The target is a DUF1934 domain-containing protein from Acidaminococcus, possibly one domain of it: MTPVKITIHSETVGAGDADPATLVAFGQLTEKDGTVYVRYDESEVTGMEGTRTTLKWTEDTLTVIRHGRYEHRQQYERGRNSSFQYRTPYFTVPMTVFTRELAISRRDRAWQLRVFFDLEMDSQPNGSIRLQIEIEEEEKRGHEESTGGGRSRRRPEGH

The starting design is a 91-residue minibinder: GVDERIYRRLREAGISEERARELVRRSRRVREEFSITEERLRRTGMFYVFLIFAARTRSAEEFLAEVDRGENFGHNPELRFALRLMYDRLA

Here is the predicted structure of the unmutated complex.
Amino acid sequence: MTPVKITIHSETVGAGDADPATLVAFGQLTEKDGTVYVRYDESEVTGMEGTRTTLKWTEDTLTVIRHGRYEHRQQYERGRNSSFQYRTPYFTVPMTVFTRELAISRRDRAWQLRVFFDLEMDSQPNGSIRLQIEIEEEEKRGHEESTGGGRSRRRPEGH
Amino acid sequence: GVDERIYRRLREAGISEERARELVRRSRRVREEFSITEERLRRTGMFYVFLIFAARTRSAEEFLAEVDRGENFGHNPELRFALRLMYDRLA
Repeated sequence: MTPVKITIHSETVGAGDADPATLVAFGQLTEKDGTVYVRYDESEVTGMEGTRTTLKWTEDTLTVIRHGRYEHRQQYERGRNSSFQYRTPYFTVPMTVFTRELAISRRDRAWQLRVFFDLEMDSQPNGSIRLQIEIEEEEKRGHEESTGGGRSRRRPEGH
Repeated sequence: GVDERIYRRLREAGISEERARELVRRSRRVREEFSITEERLRRTGMFYVFLIFAARTRSAEEFLAEVDRGENFGHNPELRFALRLMYDRLA
């Protein structure tokens, strides 16, 4: 597992004058068989404290999996619908997302996930959400990558 | 029951008797549609916060402004849309 910083920028479209929001979280990244997994604990900032979120992606699919106080699986694939039960501590409502845009890219030690999707709840269109998710690998403290030099240990805090 | 518990919580928050009774009545449909069970009401106070915000605001715009402050529901866009839908169904 690789420690990562997760930055999520979100905007709502068609639901009033909401300001864009930005969340920062810290978690672990794992790659297996061409699939990338990032897992982090939600906080009071998102109102989902007590929930663990897994971001799971391939080249063409992103899935958000929530376990704990929130329980749901929300899949994005360009041009496709995904329907599920949106289970929260307070209520459960059927939800469908339609993925208009999905772009997944990697540069250096970071991933960028962009998704723009429409959503409806209880068969009612609600609006759209644009997410930009940045996953940045933190500098390592000289584990497997720093076998002989010792130079990578000069910055052990990984800022 | 559930209705009396909701009524009491609204009254403790300063909502008038008449308004509290009306919201209790309207909340029944919302609770059924969104599977808001007695167990969920006992485990979390968030539906009471939702009703208090709805009682204190005069429009969906004002209601969403309270949600957007992030103090009670955090910053969760899907929840924001769900809360807006619940507000519309409550009206």

The site is mostly strands and loops, including the target's Y86, Y90, F91, M95, L119, M121 and I129. The binder lays its sixth helix, including residues 77 to 89, across this surface, while its F34, I36 and R40 meet the target's stretch from T88 to V93. All structures and effects on binding here are a model's predictions, presumably sensible but not measured.

## Design 1: E78D

E78D is predicted to destabilize the complex. The binder's E78, in helix 6, hydrogen bonds to target Q74 and lies against target Y86, M95 and I129. Aspartate keeps the charge and the Y86 and M95 contacts but loses the other two, probably because it is one carbon shorter.

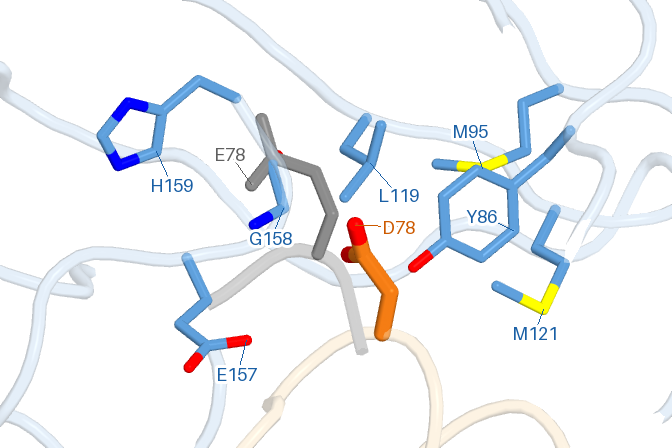
E78D near target Y86, M95 and L119, with the old side chain gray, the new one orange and target residues blue. Throughout, dashed lines are the polar contacts of just the one model drawn; the description keeps to bonds found in a majority of the models.

## Design 2: E78S and A82E

With E78S and A82E, predicted binding is much weaker, and the model cannot place the binder reliably. Serine is probably too short to reach E78's partners, while A82E puts a charge where a methyl group met target F91 and M121. Either could be responsible.

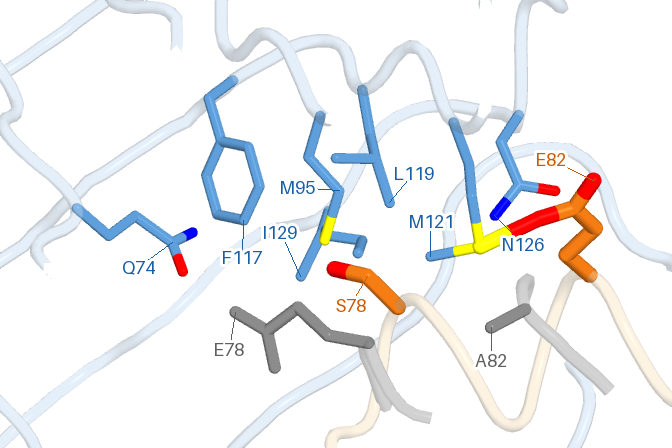
E78S and A82E, with target Q74, M95, L119 and M121.

## Design 3: N76S

N76S comes out behind in the prediction. The binder's N76, in the loop before helix 6, rests against target M48. Serine loses that contact and only grazes target T46 and Y86, so it may be too small to be useful here.

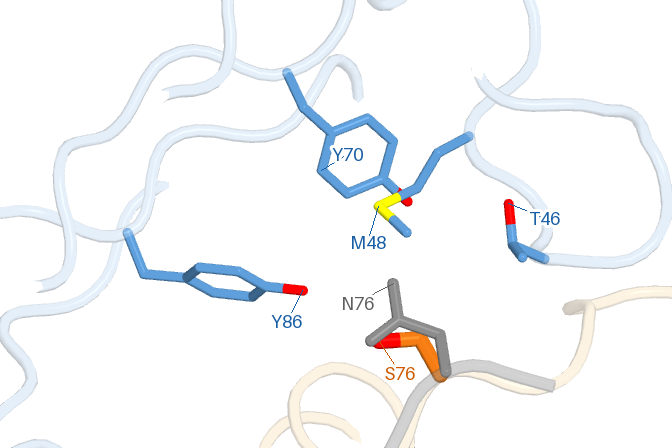
N76S beside target T46, M48, Y70 and Y86.

## Design 4: R40N and H75W

Together, R40N and H75W are predicted to destabilize the complex severely. The binder's R40, in helix 3, hydrogen bonds to target T92 and the T88 backbone while lying along P89, Y90 and F91. Asparagine manages only a bond to the target's P89 backbone and contact with Y90. In the binder's loop, W75 touches target A21, and H75's backbone bond to target V45 is gone. The shrunken network at position 40 is a plausible cause, though it is not isolated.

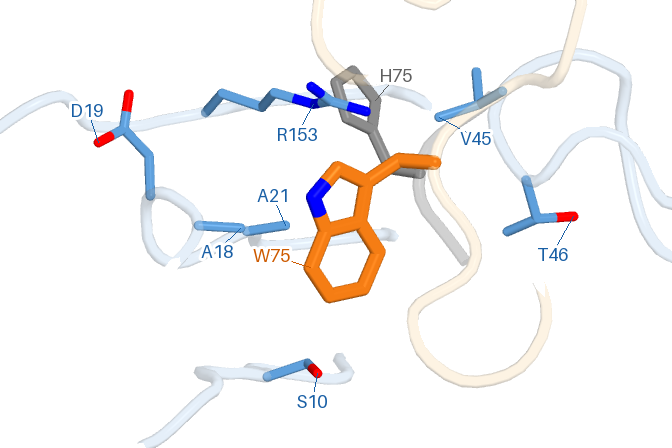
H75W, with target A21, V45 and T46.

## Design 5: E78Y and F81E

The pair E78Y and F81E gives weaker predicted binding. The binder's Y78 keeps the bond to target Q74 and touches Y86, M95 and L119. Its F81, in helix 6, had spread over target T12, A15, L119, N126, G127 and I129, whereas glutamate reaches only M121 and N126. Binder residues 76, 77 and 79 also lose contacts. Trading a broad ring for a charge looks costly, but the tyrosine may contribute too.

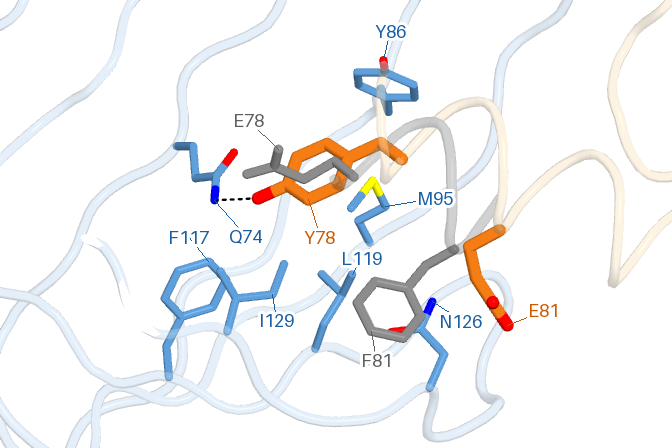
E78Y and F81E among target Q74, Y86, M95, L119, N126 and I129.

## Design 6: G74Y

G74Y leaves predicted binding essentially unchanged. The binder's loop glycine only skims target residues 44 to 47, and tyrosine finds no lasting partner. Binder N76 gains a hydrogen bond to target Y86, while binder H75 loses its bond to target V45 and binder R80 leaves target A18. The starting sequence remains the working design.

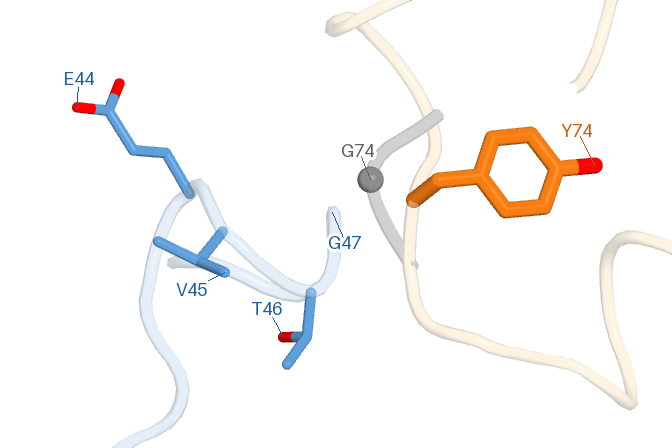
G74Y next to target E44, V45, T46 and G47.

## Design 7: R40Q and N76S

Combining R40Q with N76S puts the design far behind in the prediction. The binder's Q40 bonds to the target's P89 backbone and touches P89 and Y90, but loses T88, F91 and T92. Binder S76 now hydrogen bonds to target Y86. N76S alone cost less, which suggests that arginine's reach and multiple hydrogen bond donors matter at position 40.

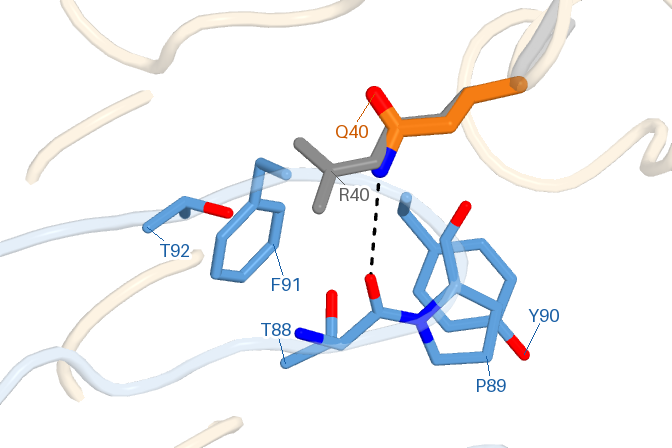
R40Q, with target T88, P89, Y90, F91 and T92.

## Design 8: A82D

A82D is predicted to destabilize the complex greatly, leaving no dependable binding arrangement. The binder's alanine sits against target F91 and M121. A carboxylate there would probably crowd them and shed water without gaining a charged partner. The same reasoning could apply to A82E in design 2.

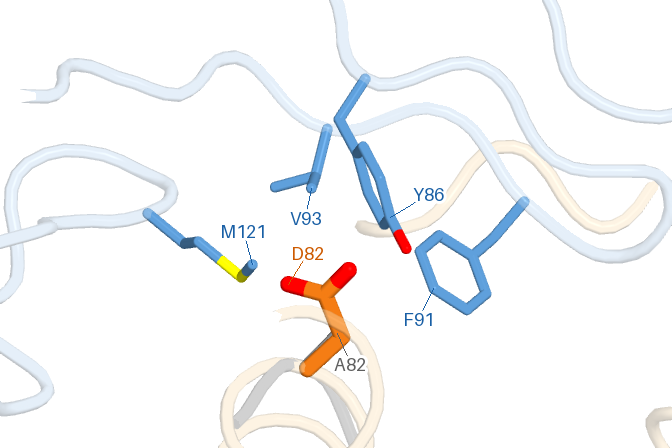
A82D laid onto the earlier design's pose, near target Y86, F91, V93 and M121.

## Design 9: T44S

T44S makes no real difference to the prediction. Both threonine and serine at this binder loop position touch target Y90, so the extra methyl group seems dispensable.

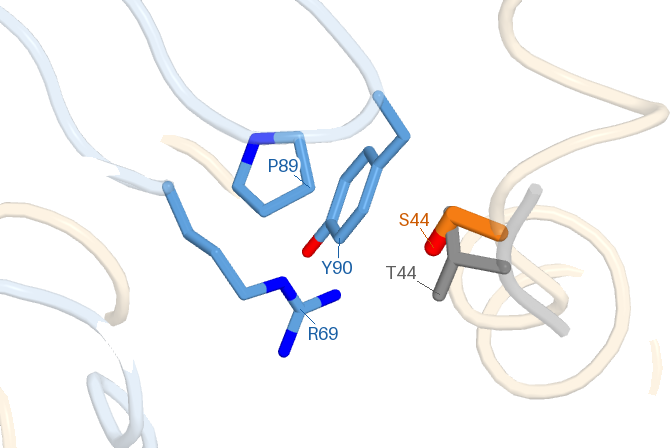
T44S, with target R69, P89 and Y90.

## Design 10: L85A

With L85A, predicted binding is about the same. The binder's leucine, in helix 6, touches target M121 and Q124, and alanine keeps only M121. Binder F34 also picks up target M121, and binder E78 exchanges target I129 for L119. A large side chain appears unnecessary at 85, and the working design stays as it is.

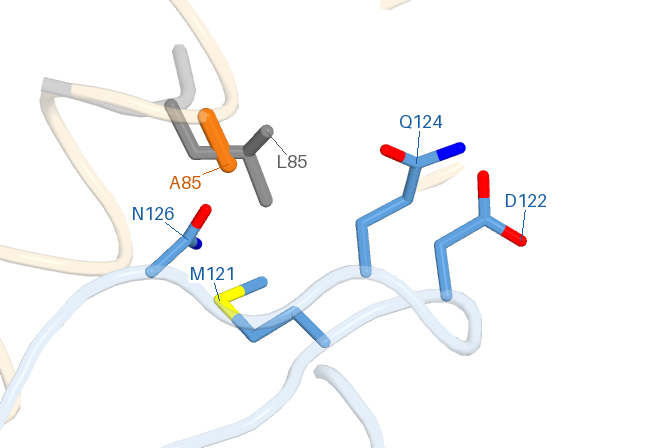
L85A near target M121, D122, Q124 and N126.

## Design 11: I36A

For I36A, predicted binding is far weaker, and the binder's position becomes uncertain. This binder loop residue has just one target partner, F91. Its branched side chain may seal the hydrophobic cluster around that ring or shape the binder's own loop. A short contact list does not make a residue expendable.

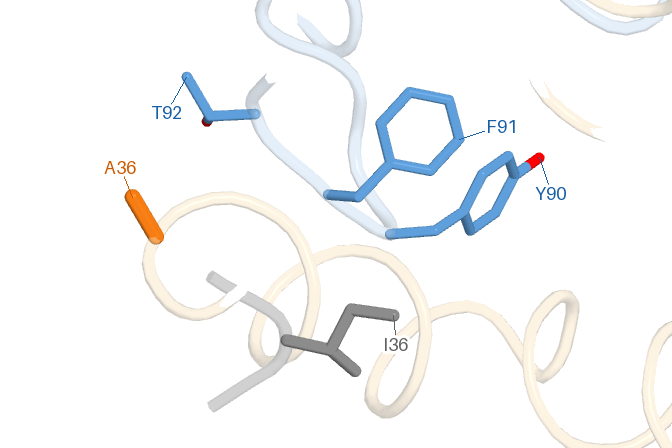
I36A laid onto the earlier design's pose, beside target Y90, F91 and T92.

## Design 12: F73Y and N76D

F73Y with N76D comes out ahead in the prediction. The binder's loop residue F73 only brushed target T46 and G47, whereas tyrosine settles against target Y90. Binder D76 gives up target M48 for a salt bridge with R66 and a hydrogen bond to Y86. Binder F50 and L79 gain contact with target F91 and Y86 respectively, although a few other contacts disappear.

A bond from position 76 to target Y86 also appeared in designs 6 and 7 without an overall gain, so the charge pairing is the more distinctive feature. Still, neither substitution is tested alone. Both are carried into the working design.

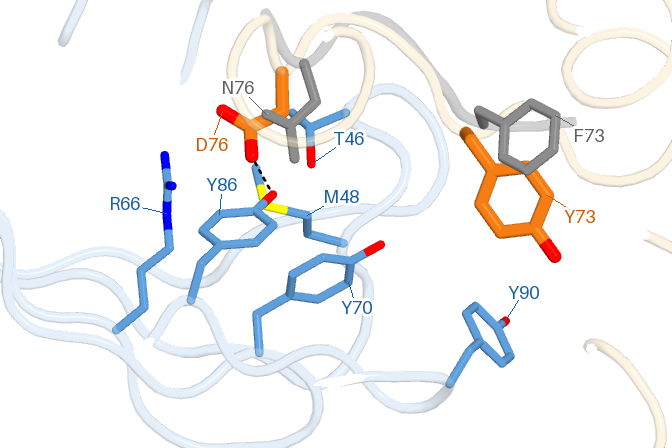
N76D and F73Y, with target M48, R66, Y86 and Y90.

## Design 13: R89L

R89L is predicted to destabilize the complex sharply, and no trustworthy pose emerges. The binder's R89, in helix 6, forms a salt bridge with target D122, which leucine cannot do. Binder E33 also lies near D122, so the arginine may additionally offset repulsion between the two acids.

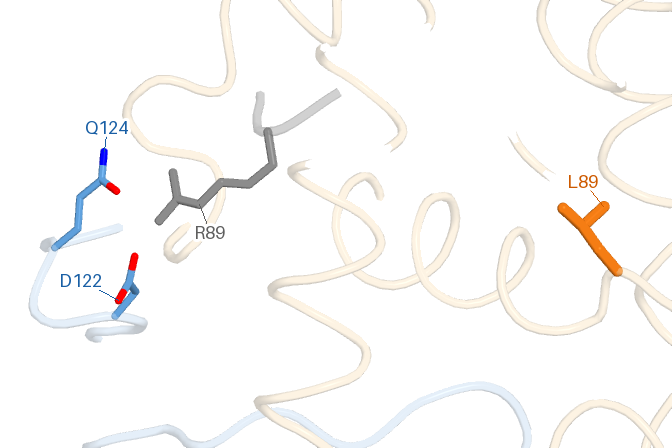
R89L laid onto the earlier design's pose, near target D122 and Q124.

## Design 14: L79F

With L79F, predicted binding is stronger. The binder's leucine, in helix 6, touches target Y86 and F91. Phenylalanine keeps both, along with the backbone hydrogen bond to Y86, and adds target Y70, T88 and Y90. The larger ring likely fills this aromatic pocket more completely. Binder H75 gains contact with target T46, while binder L83 loses target F91. L79F joins the working design.

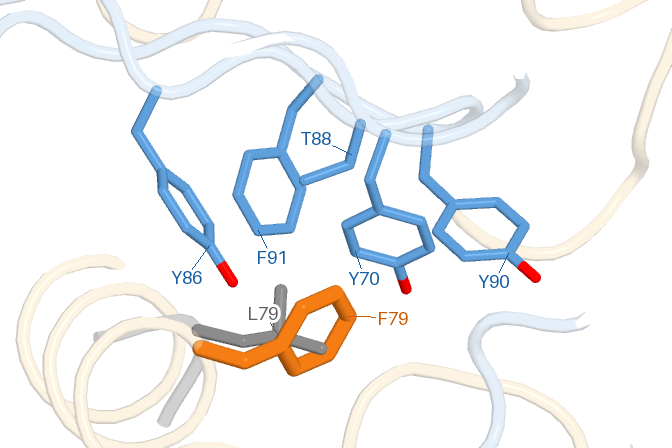
L79F among target Y70, Y86, T88, Y90 and F91.

## Design 15: H75M and L85S

H75M plus L85S falls far behind in the prediction, with no reliable placement. In the working design, binder H75 touches target T46 and bonds to it backbone to backbone, while binder L85 meets target M121. Alanine was tolerated at 85 earlier, but serine is more polar and less favorable in a helix. Methionine might also shift the loop at 75. Their effects cannot be separated.

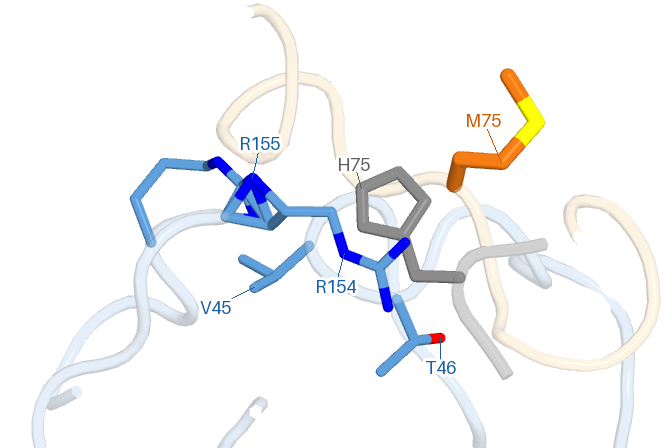
H75M laid onto the earlier design's pose, beside target V45 and T46.

## Design 16: R80H and R89D

Predicted binding is much weaker with R80H and R89D, and the model finds no convincing complex. These two helix 6 arginines of the binder form salt bridges with target D17 and D122 respectively. Histidine is shorter and mostly neutral, and aspartate would face a like charge. Since losing R89 alone was already severe, this says little about position 80.

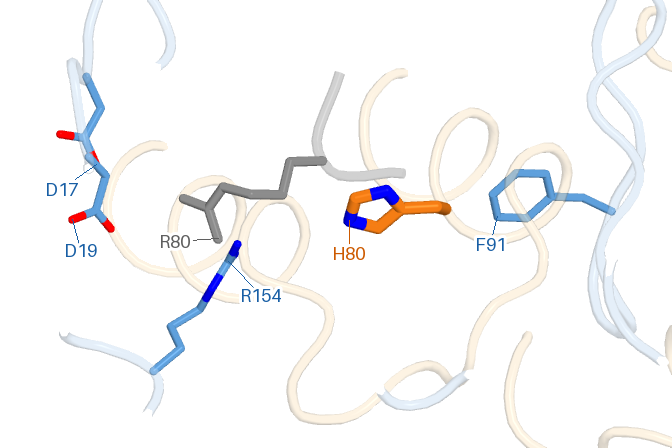
R80H laid onto the earlier design's pose, near target D17 and D19.

## Design 17: F79Y

F79Y comes out level with the working design in the prediction. The binder's tyrosine touches the same target residues, Y70, Y86, T88, Y90 and F91, although the backbone bond to Y86 is absent. The ring seems to be what counts, with no evident benefit from the hydroxyl. F79 is retained.

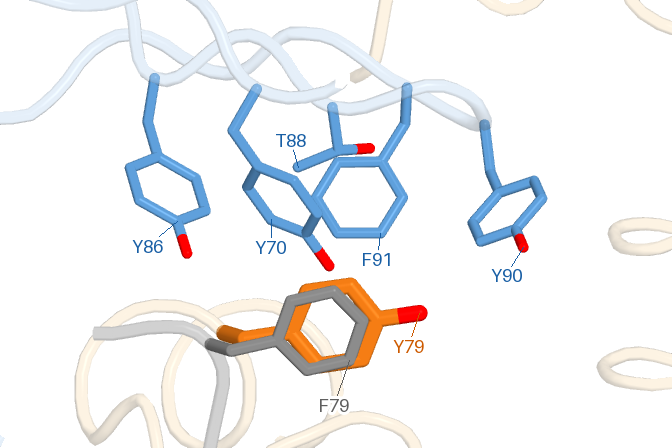
F79Y, with target Y70, Y86, T88, Y90 and F91.

## Design 18: F34A and R89D

F34A together with R89D is predicted to destabilize the complex heavily, leaving the pose unresolved. The binder's F34, in helix 2, covers target F91 and V93 and shares a backbone hydrogen bond with T92. Alanine removes the ring, but the charge reversal opposite target D122 could explain the result by itself.

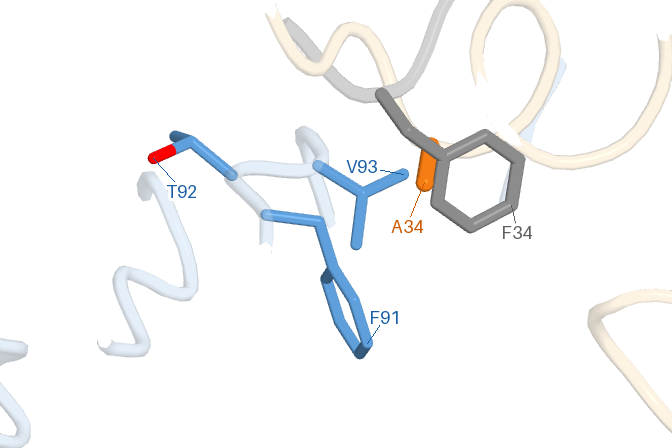
F34A laid onto the earlier design's pose, with target F91, T92 and V93.

## What the target favors

The best overall is design 14, carrying F73Y, N76D and L79F: GVDERIYRRLREAGISEERARELVRRSRRVREEFSITEERLRRTGMFYVFLIFAARTRSAEEFLAEVDRGENYGHDPEFRFALRLMYDRLA

Its predicted binding is much stronger than that of the starting design, and its interface is modelled with confidence.

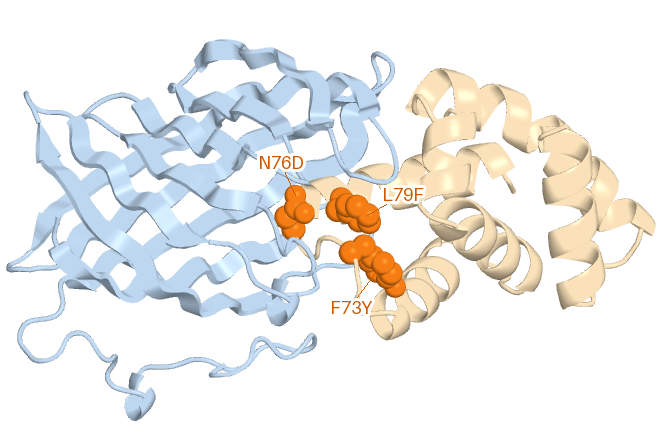
The whole final complex, with the target pale blue, the binder pale orange and the side chains that differ from the start as orange spheres.

The predictions favor close hydrophobic coverage of target Y86, Y90 and F91. On the binder, that means an aromatic ring at 79, a substantial nonpolar residue such as I36, and a small uncharged one such as A82. Binder F34 and F81 also look worth keeping, although each was changed only alongside another residue.

Around that core, the predictions favor polar side chains that reach specific partners. Binder R89 pairs with target D122, binder E78 reaches target Q74, and binder R40 bonds to target T88 and T92. Binder D76, facing target R66, and binder Y73, against target Y90, are supported as a pair.

There is some latitude in the binder, with serine tolerated at 44, tyrosine at 74 and alanine at 85. The changes the predictions discourage are an acid at 82, loss of the positive charge at 89, and shorter side chains at 36, 40 and 78, or serine at 76.